Target, the protein component of ribonuclease P from Bifidobacteriaceae: MERLKSHRDFVGVLKTRAKVSSKDLVVHFHVRPQDGSDGAGTGVVGPGPKRRLGLAVSKAVGNAVTRNAVKRRFRVLARQHESLLPDSCDVIMRAKPSTPGTEFASLDRQVETLFARVAHRAAKGETAPSGRPHGINPGGETRS

Starting binder, a nanobody of 112 residues: EVQLVESGGGLVQAGGSLRLSCVASGIIDSRGYMAWYRQPPGNERDWVATIASRHTFYADSVKGRFTVSRDNAKNTLYLQMNSLEPEDTATYYCWDNTERIWGQGTLVTVSS

Here is the predicted structure of the unmutated complex.
């Protein structure tokens, strides 16, 4: 996953108000619109899809050592479960004060569940995704 | 290249059951997001069910009647459809999010 570093992009994700929560963390998300289903019909697939990760670990979580340990765990877990996310989305993993005391195996299950729920929310709220049609062979058609 | 091929569609009476299959002709992400969509005649393509890792999600209209599952050894996504209703009549499509591809669809017709 790439990093969500821009303040503007970070605020943009939070403005969607789309989130999923577990006992020990929150995931804010924004599924970015893909391609040219906008009526132009020129769906050009750009270079590789982008998943971006932001981390929100406030002073309420602990001191700098504690906050950095939580950030490191979140990056590892986000990478492990990245394939569950839509190809074109931004996520912010937000720690709760309980996060540092949570077992890694528990955080792992929670992150998996939350990313799967992001995928569900993306599918439910989305017009059918734009993608390559099955078996369309541009040169194989002949008049019948 | 990866292709998805749906099968198992057909004509069935209301209250009946069908099992759809979606076979991938290539390597797919065994933990990735895959979904079933359906397009009723004359309508837009609607979401039906999603599998992501071991989590499953369903549209309200099919919840409790349909079950999505995946056999990673066979690169196959399934949709078990029980208690079928005429409103379930549609072309059913498989979607793979990692490769961003659709299958060609399989027609399901539910007669009253």
């Amino acid at each position: 996953m790439e990093r969500l570093k821009s303040h503007r992009d970070f605020v943009g994700v939070l403005k969607t108000r789309a989130k999923v929560s577990s006992k020990d963390l929150v995931v804010h998300f924004h599924v970015r619109p893909q391609d040219g289903s906008d009526g132009a019909g020129t769906g050009v697939v750009g270079p590789g899809p982008k998943r971006r990760l932001g981390l929100a670990v406030s002073k309420a979580v602990g001191n700098a050592v504690t906050r950095n340990a939580v950030k490191r765990r979140f990056r590892v877990l986000a990478r492990q479960h990245e394939s569950l996310l839509p190809d074109s989305c931004d996520v912010i993993m937000r720690a709760k004060p309980s996060t540092p005391g949570t077992e890694f195996a528990s955080l792992d299950r929670q992150v998996e569940t939350l990313f799967a729920r992001v995928a569900h929310r993306a599918a439910k709220g989305e017009t059918a995704p734009s993608g390559r049609p099955h078996g369309i062979n541009p040169g194989g058609e002949t008049r019948s | 290249e990866v292709q998805l091929v749906e099968s198992g569609g057909g004509l069935v009476q209301a209250g009946g059951s069908l099992r759809l299959s979606c076979v991938a002709s290539g390597i797919i992400d065994s933990r990735g997001y895959m979904a079933w969509y359906r397009q009723p005649p004359g309508n837009e393509r609607d979401w039906v069910a999603t599998i992501a890792s071991r989590h499953t999600f369903y549209a309200d209209s099919v919840k409790g009647r349909f079950t999505v599952s995946r056999d990673n050894a066979k690169n196959t996504l399934y949709l078990q459809m029980n208690s079928l209703e005429p409103e379930d009549t549609a072309t059913y499509y498989c979607w793979d999010n990692t490769e961003r591809i659709w299958g060609q669809g399989t027609l399901v017709t539910v007669s009253s």

The site was mostly helical, covering the target's Q80 to L84 and much of E112 to K124, plus nearby loops and the strand residue R51. At the start, the binder's CDR1 and CDR2 lay against the helices, while CDR3 reached the loops and the target's tail. Numbering runs sequentially along each chain, with no antibody scheme. All structures and outcomes here came from computation, not from an assay.

The first trial changed the binder's T to N at position 50 and W to Y at position 95. T50 had grazed the target's A123, and W95 had rested against P129, S130 and G131. Predicted binding was about the same, so the starting design stayed. The binder shifted, and N50 hydrogen bonded to the target's H120 while Y95 found no steady partner. The gain may have offset the loss.

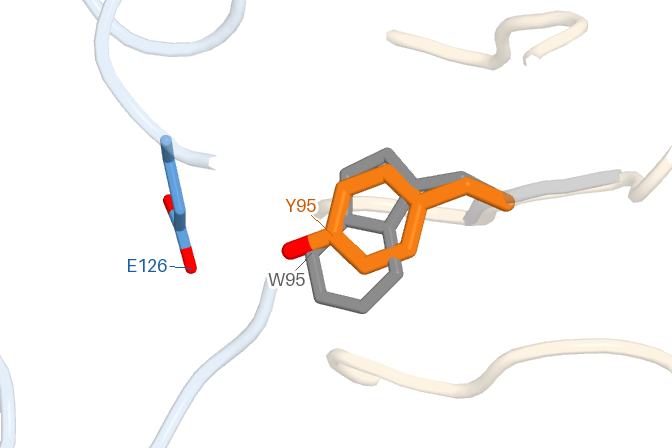
W to Y at position 95 near the target's E126, the old binder overlaid on the new pose, with the old side chain gray, the new one orange and target residues blue. The close-ups each come from a single predicted structure, whose polar contacts are dashed; the discussion ignores those that don't recur across predictions.

Trial 2 tried A to L at position 52 and R to N at position 100. A52 had touched the target's A116, and R100 had contacted Q34, D87, S130 and R132. Again the prediction hardly moved, and neither substitution was kept. L52 added the target's L84, but N100 only skimmed the tail, and CDR1 lost polar contacts as the pose shifted.

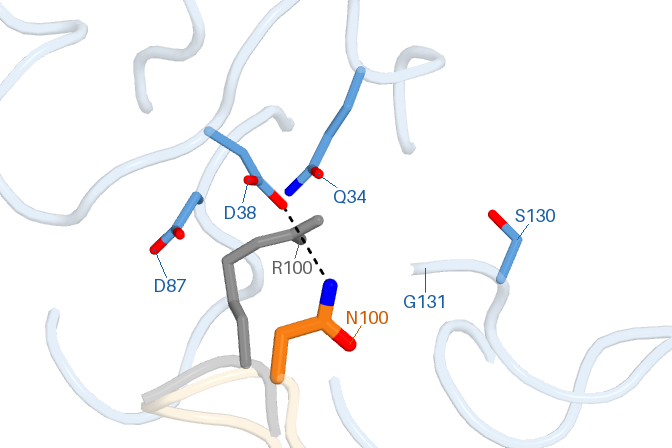
R to N at position 100, with the target's Q34, D87 and S130.

Trial 3 made two CDR2 substitutions, S to T at position 53 and F to N at position 57. S53 had touched the target's L84 and hydrogen bonded to E112, while F57 had covered A116, R117 and H120. The pair was predicted to diminish binding sharply, and no reliable pose emerged. A small amide probably covers that helix face poorly, though T53 may share the blame.

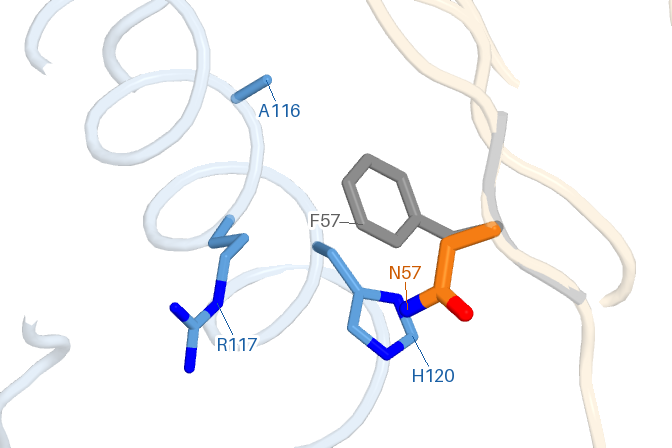
F to N at position 57, overlaid on the earlier pose, with the target's A116, R117 and H120.

Trial 4 combined Y to P at position 33, which had lain against the target's A119 and A123, with F to L at position 57, over A116, R117 and H120. This was predicted to diminish binding and left the pose uncertain. Two aromatic rings went at once, and proline may also have strained CDR1.

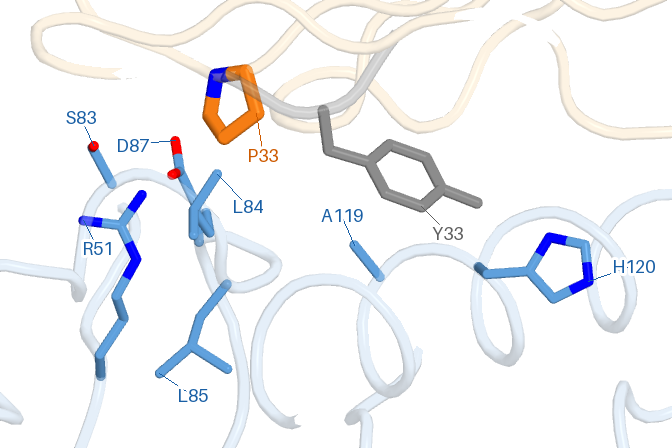
Y to P at position 33, with the target's L84, L85 and A119.

In trial 5 came S to G at position 53, the partner of the target's L84 and E112, and T to N at position 98, which had no steady contact. Together they were predicted to boost binding, and this became the best design so far. G53 merely brushed L84, but N98 hydrogen bonded to the target's R51 and the binder's Y33 gained P86. An amide oxygen suits an arginine, although neither substitution was tested alone.

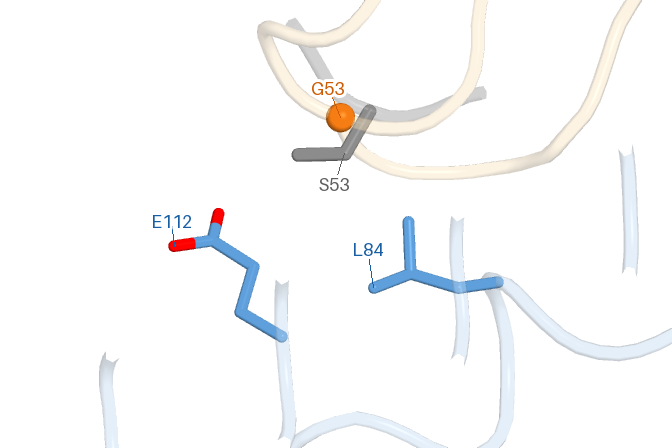
S to G at position 53, with the target's L84 and E112.

Trial 6 changed D to N at position 29 and G to P at position 32. D29 had hydrogen bonded to the target's S83, which G32 lightly touched. The variant was predicted to diminish binding and was dropped. P32 pressed against S83, N29 lost the hydrogen bond, and the binder's Y33 slipped off P86 and A123. Glycine may allow a loop shape that proline cannot adopt.

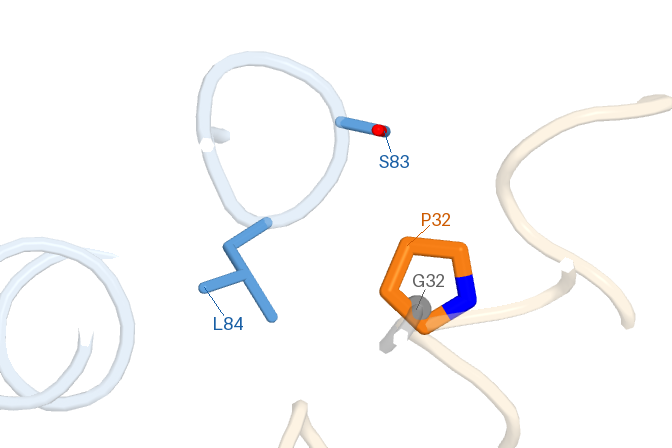
G to P at position 32, with the target's S83 and L84.

Trial 7 paired Y to L at position 33 with R to F at position 100. Y33 had spanned the target's P86, A119 and A123, and R100 had touched Q34 and formed a salt bridge with D87. The changes were predicted to diminish binding. In a shifted pose, L33 reached only A119, and F100 met D87 with no charge to offer. Since position 100 had tolerated asparagine, the lost charge alone seems an incomplete explanation.

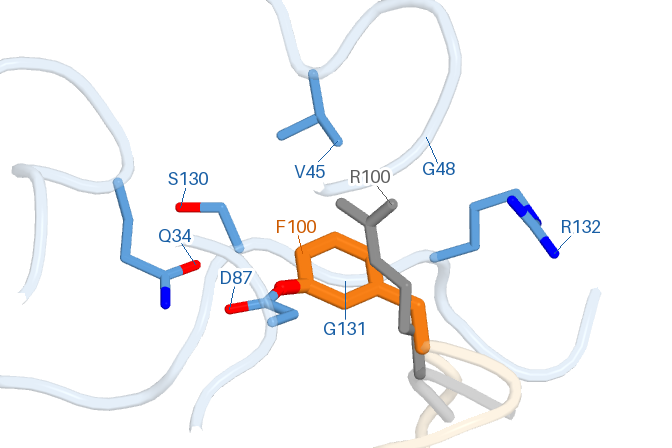
R to F at position 100, with the target's Q34 and D87.

Trial 8 tested G to L at position 32, beside the target's S83, and F to L at position 57, over A116, R117 and H120. It was predicted to diminish binding greatly, with no dependable pose. Crowding in CDR1, poorer coverage of the helix, or both could account for that.

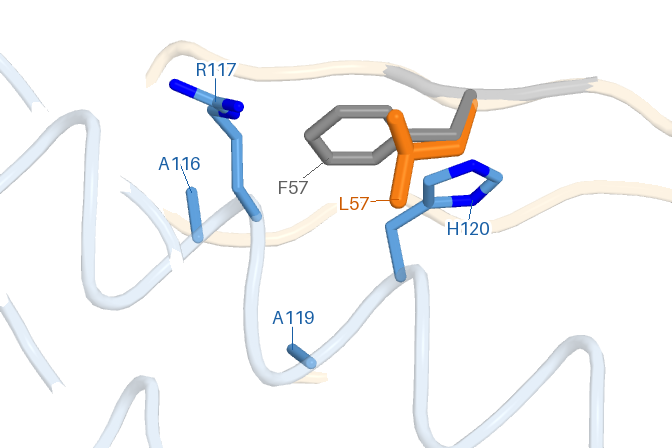
F to L at position 57, overlaid on the earlier pose, with the target's A116, R117 and H120.

Trial 9 took D to Y at position 29 and G to L at position 32, both neighbors of the target's S83. Predicted binding fell steeply, and the binder could not be placed with confidence. All three variants that replaced G32 had lost ground, suggesting little room there, though each carried a second substitution.

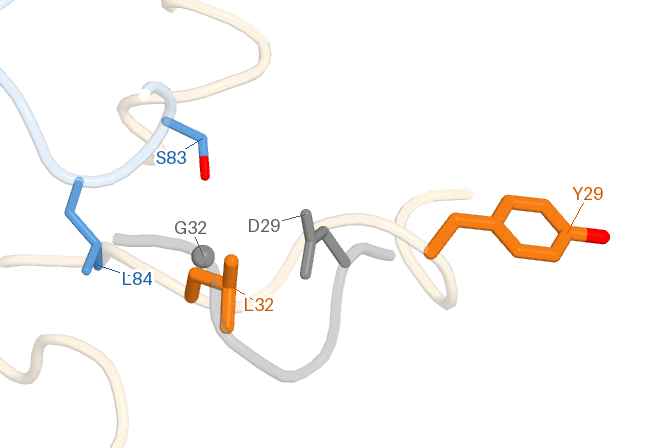
D to Y at position 29 and G to L at position 32, with the target's S83 and L84.

For trial 10, the substitutions were Y to W at position 33, over the target's P86, A119 and A123, and N to Y at position 98, the partner of R51. Predicted binding held level, and the trial 5 design remained. W33 traded P86 for P129, and Y98 made no steady contact. The hydrogen bond to R51 thus appeared dispensable, at least here.

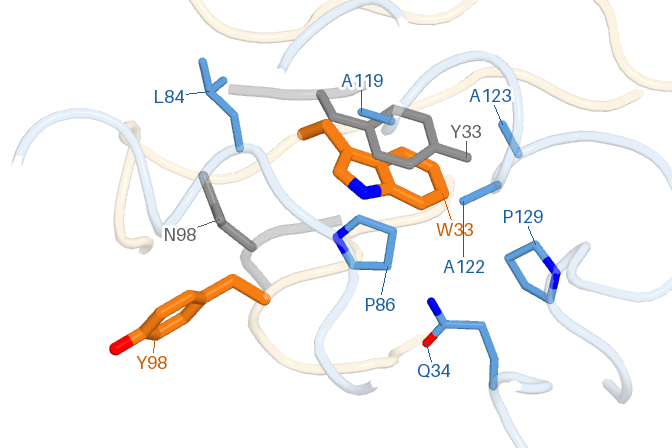
Y to W at position 33 and N to Y at position 98, with the target's P86, A119, A123 and P129.

Trial 11 changed R to L at position 31 and Y to F at position 33. R31 had bonded to the target's H81 and E112, and Y33 had covered P86, A119 and A123. Little changed in predicted binding, and the variant was set aside. L31 only grazed the target's S83 and L84, while F33 kept all three partners, suggesting that the tyrosine hydroxyl added little.

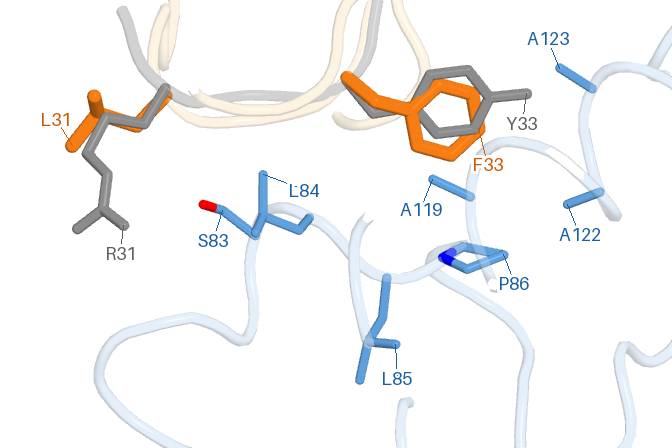
R to L at position 31 and Y to F at position 33, with the target's S83, P86, A119 and A123.

Trial 12 introduced Y to E at position 33, on that same patch, and N to S at position 97, which had touched the target's P86 and hydrogen bonded to the backbone of L85. These were predicted to diminish binding severely and gave no trustworthy pose. A carboxylate is likely unwelcome against proline and alanines, and serine may be too short to reach the backbone.

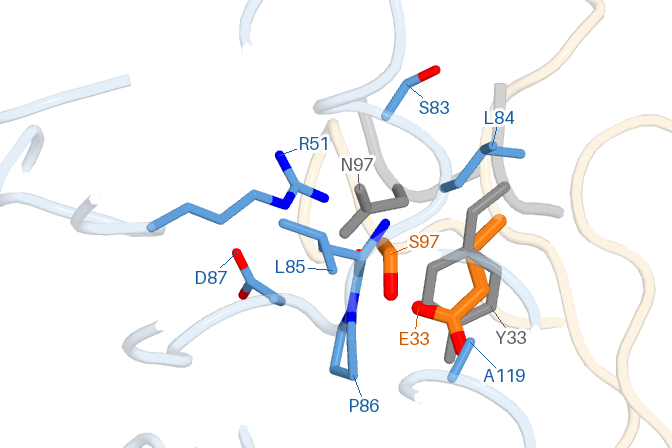
Y to E at position 33 and N to S at position 97, with the target's L85, P86 and A119.

Trial 13 tried D to S at position 29, the partner of the target's S83, and Y to M at position 33, over P86, A119 and A123. Binding was predicted to stay much the same, so neither was adopted. S29 just brushed S83, and M33 kept both alanines. A flexible, nonpolar chain could apparently stand in for the ring.

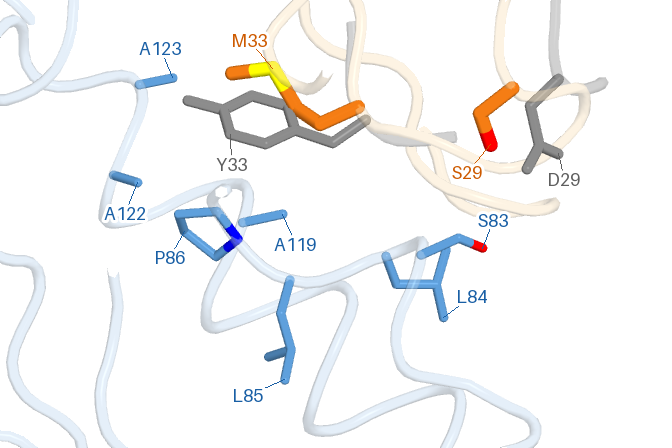
D to S at position 29 and Y to M at position 33, with the target's S83, A119 and A123.

Trial 14 changed R to N at position 54, which had a salt bridge with the target's E112, and N to D at position 98, bonded to R51. The result was predicted to diminish binding markedly, leaving the pose unresolved. Aspartate might seem a good match for R51, but the target's acidic D87 was also nearby, and the binder had given up a positive charge at E112.

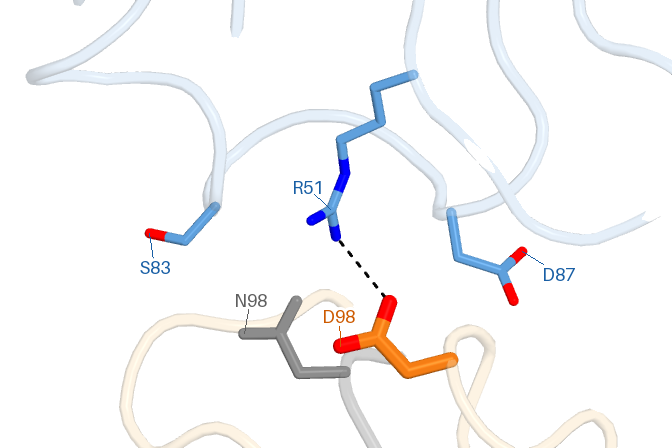
N to D at position 98, with the target's R51 and D87.

Trial 15 made G to K at position 53, which had skimmed the target's L84, and R to S at position 54, the salt bridge partner of E112. This pair was predicted to boost binding and became the best design so far. S54 hardly reached E112, but K53 took over the salt bridge, lay along L84 and hydrogen bonded to H81. The binder's H55 also gained a hydrogen bond to E112. Moving the charge probably helped because lysine offered both a nonpolar stem and a charged tip.

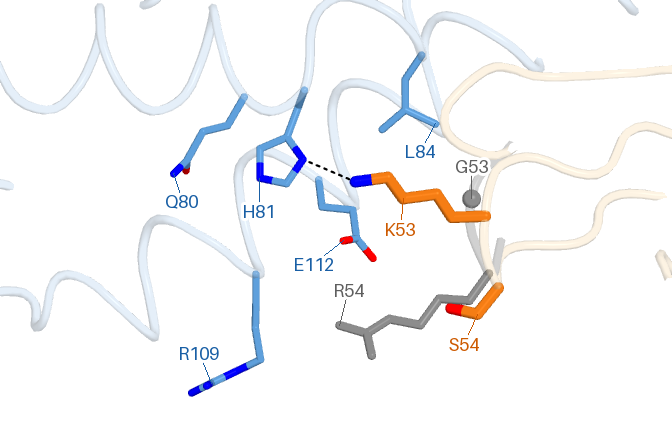
G to K at position 53 and R to S at position 54, with the target's H81, L84 and E112.

Trial 16 combined R to L at position 31, now linked to the target's S83 by a backbone hydrogen bond, with A to V at position 52, against A116. It was predicted to diminish binding. L31 only grazed the target's L84, V52 stayed on A116, and the binder's Y37 and W47 lost A123 as the pose moved. Leucine had been tolerated at each position in earlier designs, so valine's branching near the backbone is a tentative suspect.

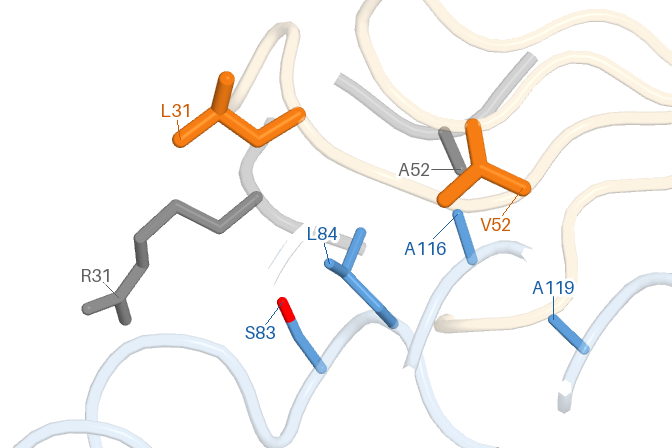
R to L at position 31 and A to V at position 52, with the target's S83, L84 and A116.

Trial 17 changed R to Q at position 31, by the target's S83, and W to M at position 95, against P129. The substitutions were predicted to boost binding, and both were carried forward. Q31 only lightly touched the target's S83 and L84, as M95 did E126. The binder resettled, bringing its Y37 onto E126 and its H55 against E112. The new side chains' own contacts do not explain the gain.

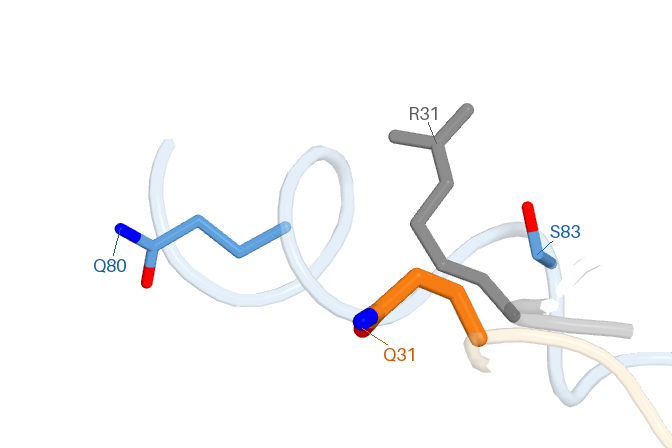
R to Q at position 31, with the target's Q80 and S83.

Trial 18 tested Q to H at position 31, near the target's S83 and L84, and Y to P at position 33, against P86 and A119. This was predicted to diminish binding substantially. H31 settled against S83 and P33 kept both partners, but the pose shifted, and the binder's D29, Y37 and W47 each lost a contact. As in trial 4, proline may have distorted the loop.

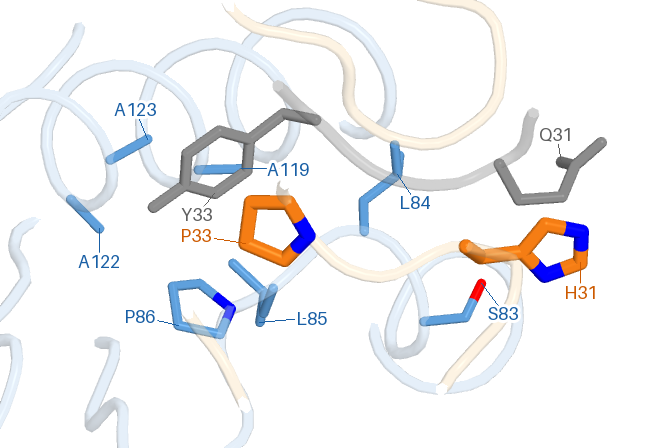
Q to H at position 31 and Y to P at position 33, with the target's S83, P86 and A119.

The best design overall came from trial 17 and carried Q31, K53, S54, M95 and N98. It was predicted to bind far better than the start, with moderate confidence in the modelled interface.

Final binder: EVQLVESGGGLVQAGGSLRLSCVASGIIDSQGYMAWYRQPPGNERDWVATIAKSHTFYADSVKGRFTVSRDNAKNTLYLQMNSLEPEDTATYYCMDNNERIWGQGTLVTVSS

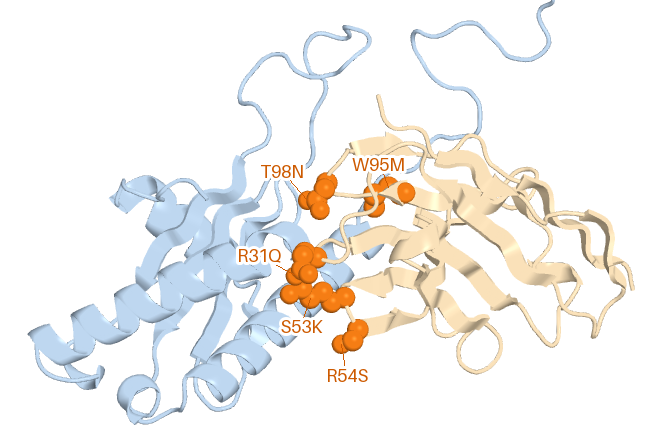
The final complex, with the target pale blue, the binder pale orange and the side chains that differ from the start as orange spheres.

Because the substitutions came in pairs, the lessons for single positions are inferences. The predictions favor a positive charge facing the target's E112, best supplied by the binder's K53, which also reaches H81 and L84, with H55 alongside. They favor covering the helix from A116 to K124 with F57, the framework's W47, and an aromatic residue or methionine at position 33. At the polar edge, the binder's N97 meets the backbone of the target's L85, N98 meets R51 and R100 meets D87, though the last two proved replaceable in some variants. Positions 31 and 95 did not need their original large side chains. The predictions argue against replacing G32 or F57, against proline or glutamate at position 33, and against removing the positive charge near the target's E112 while adding an acid at binder position 98.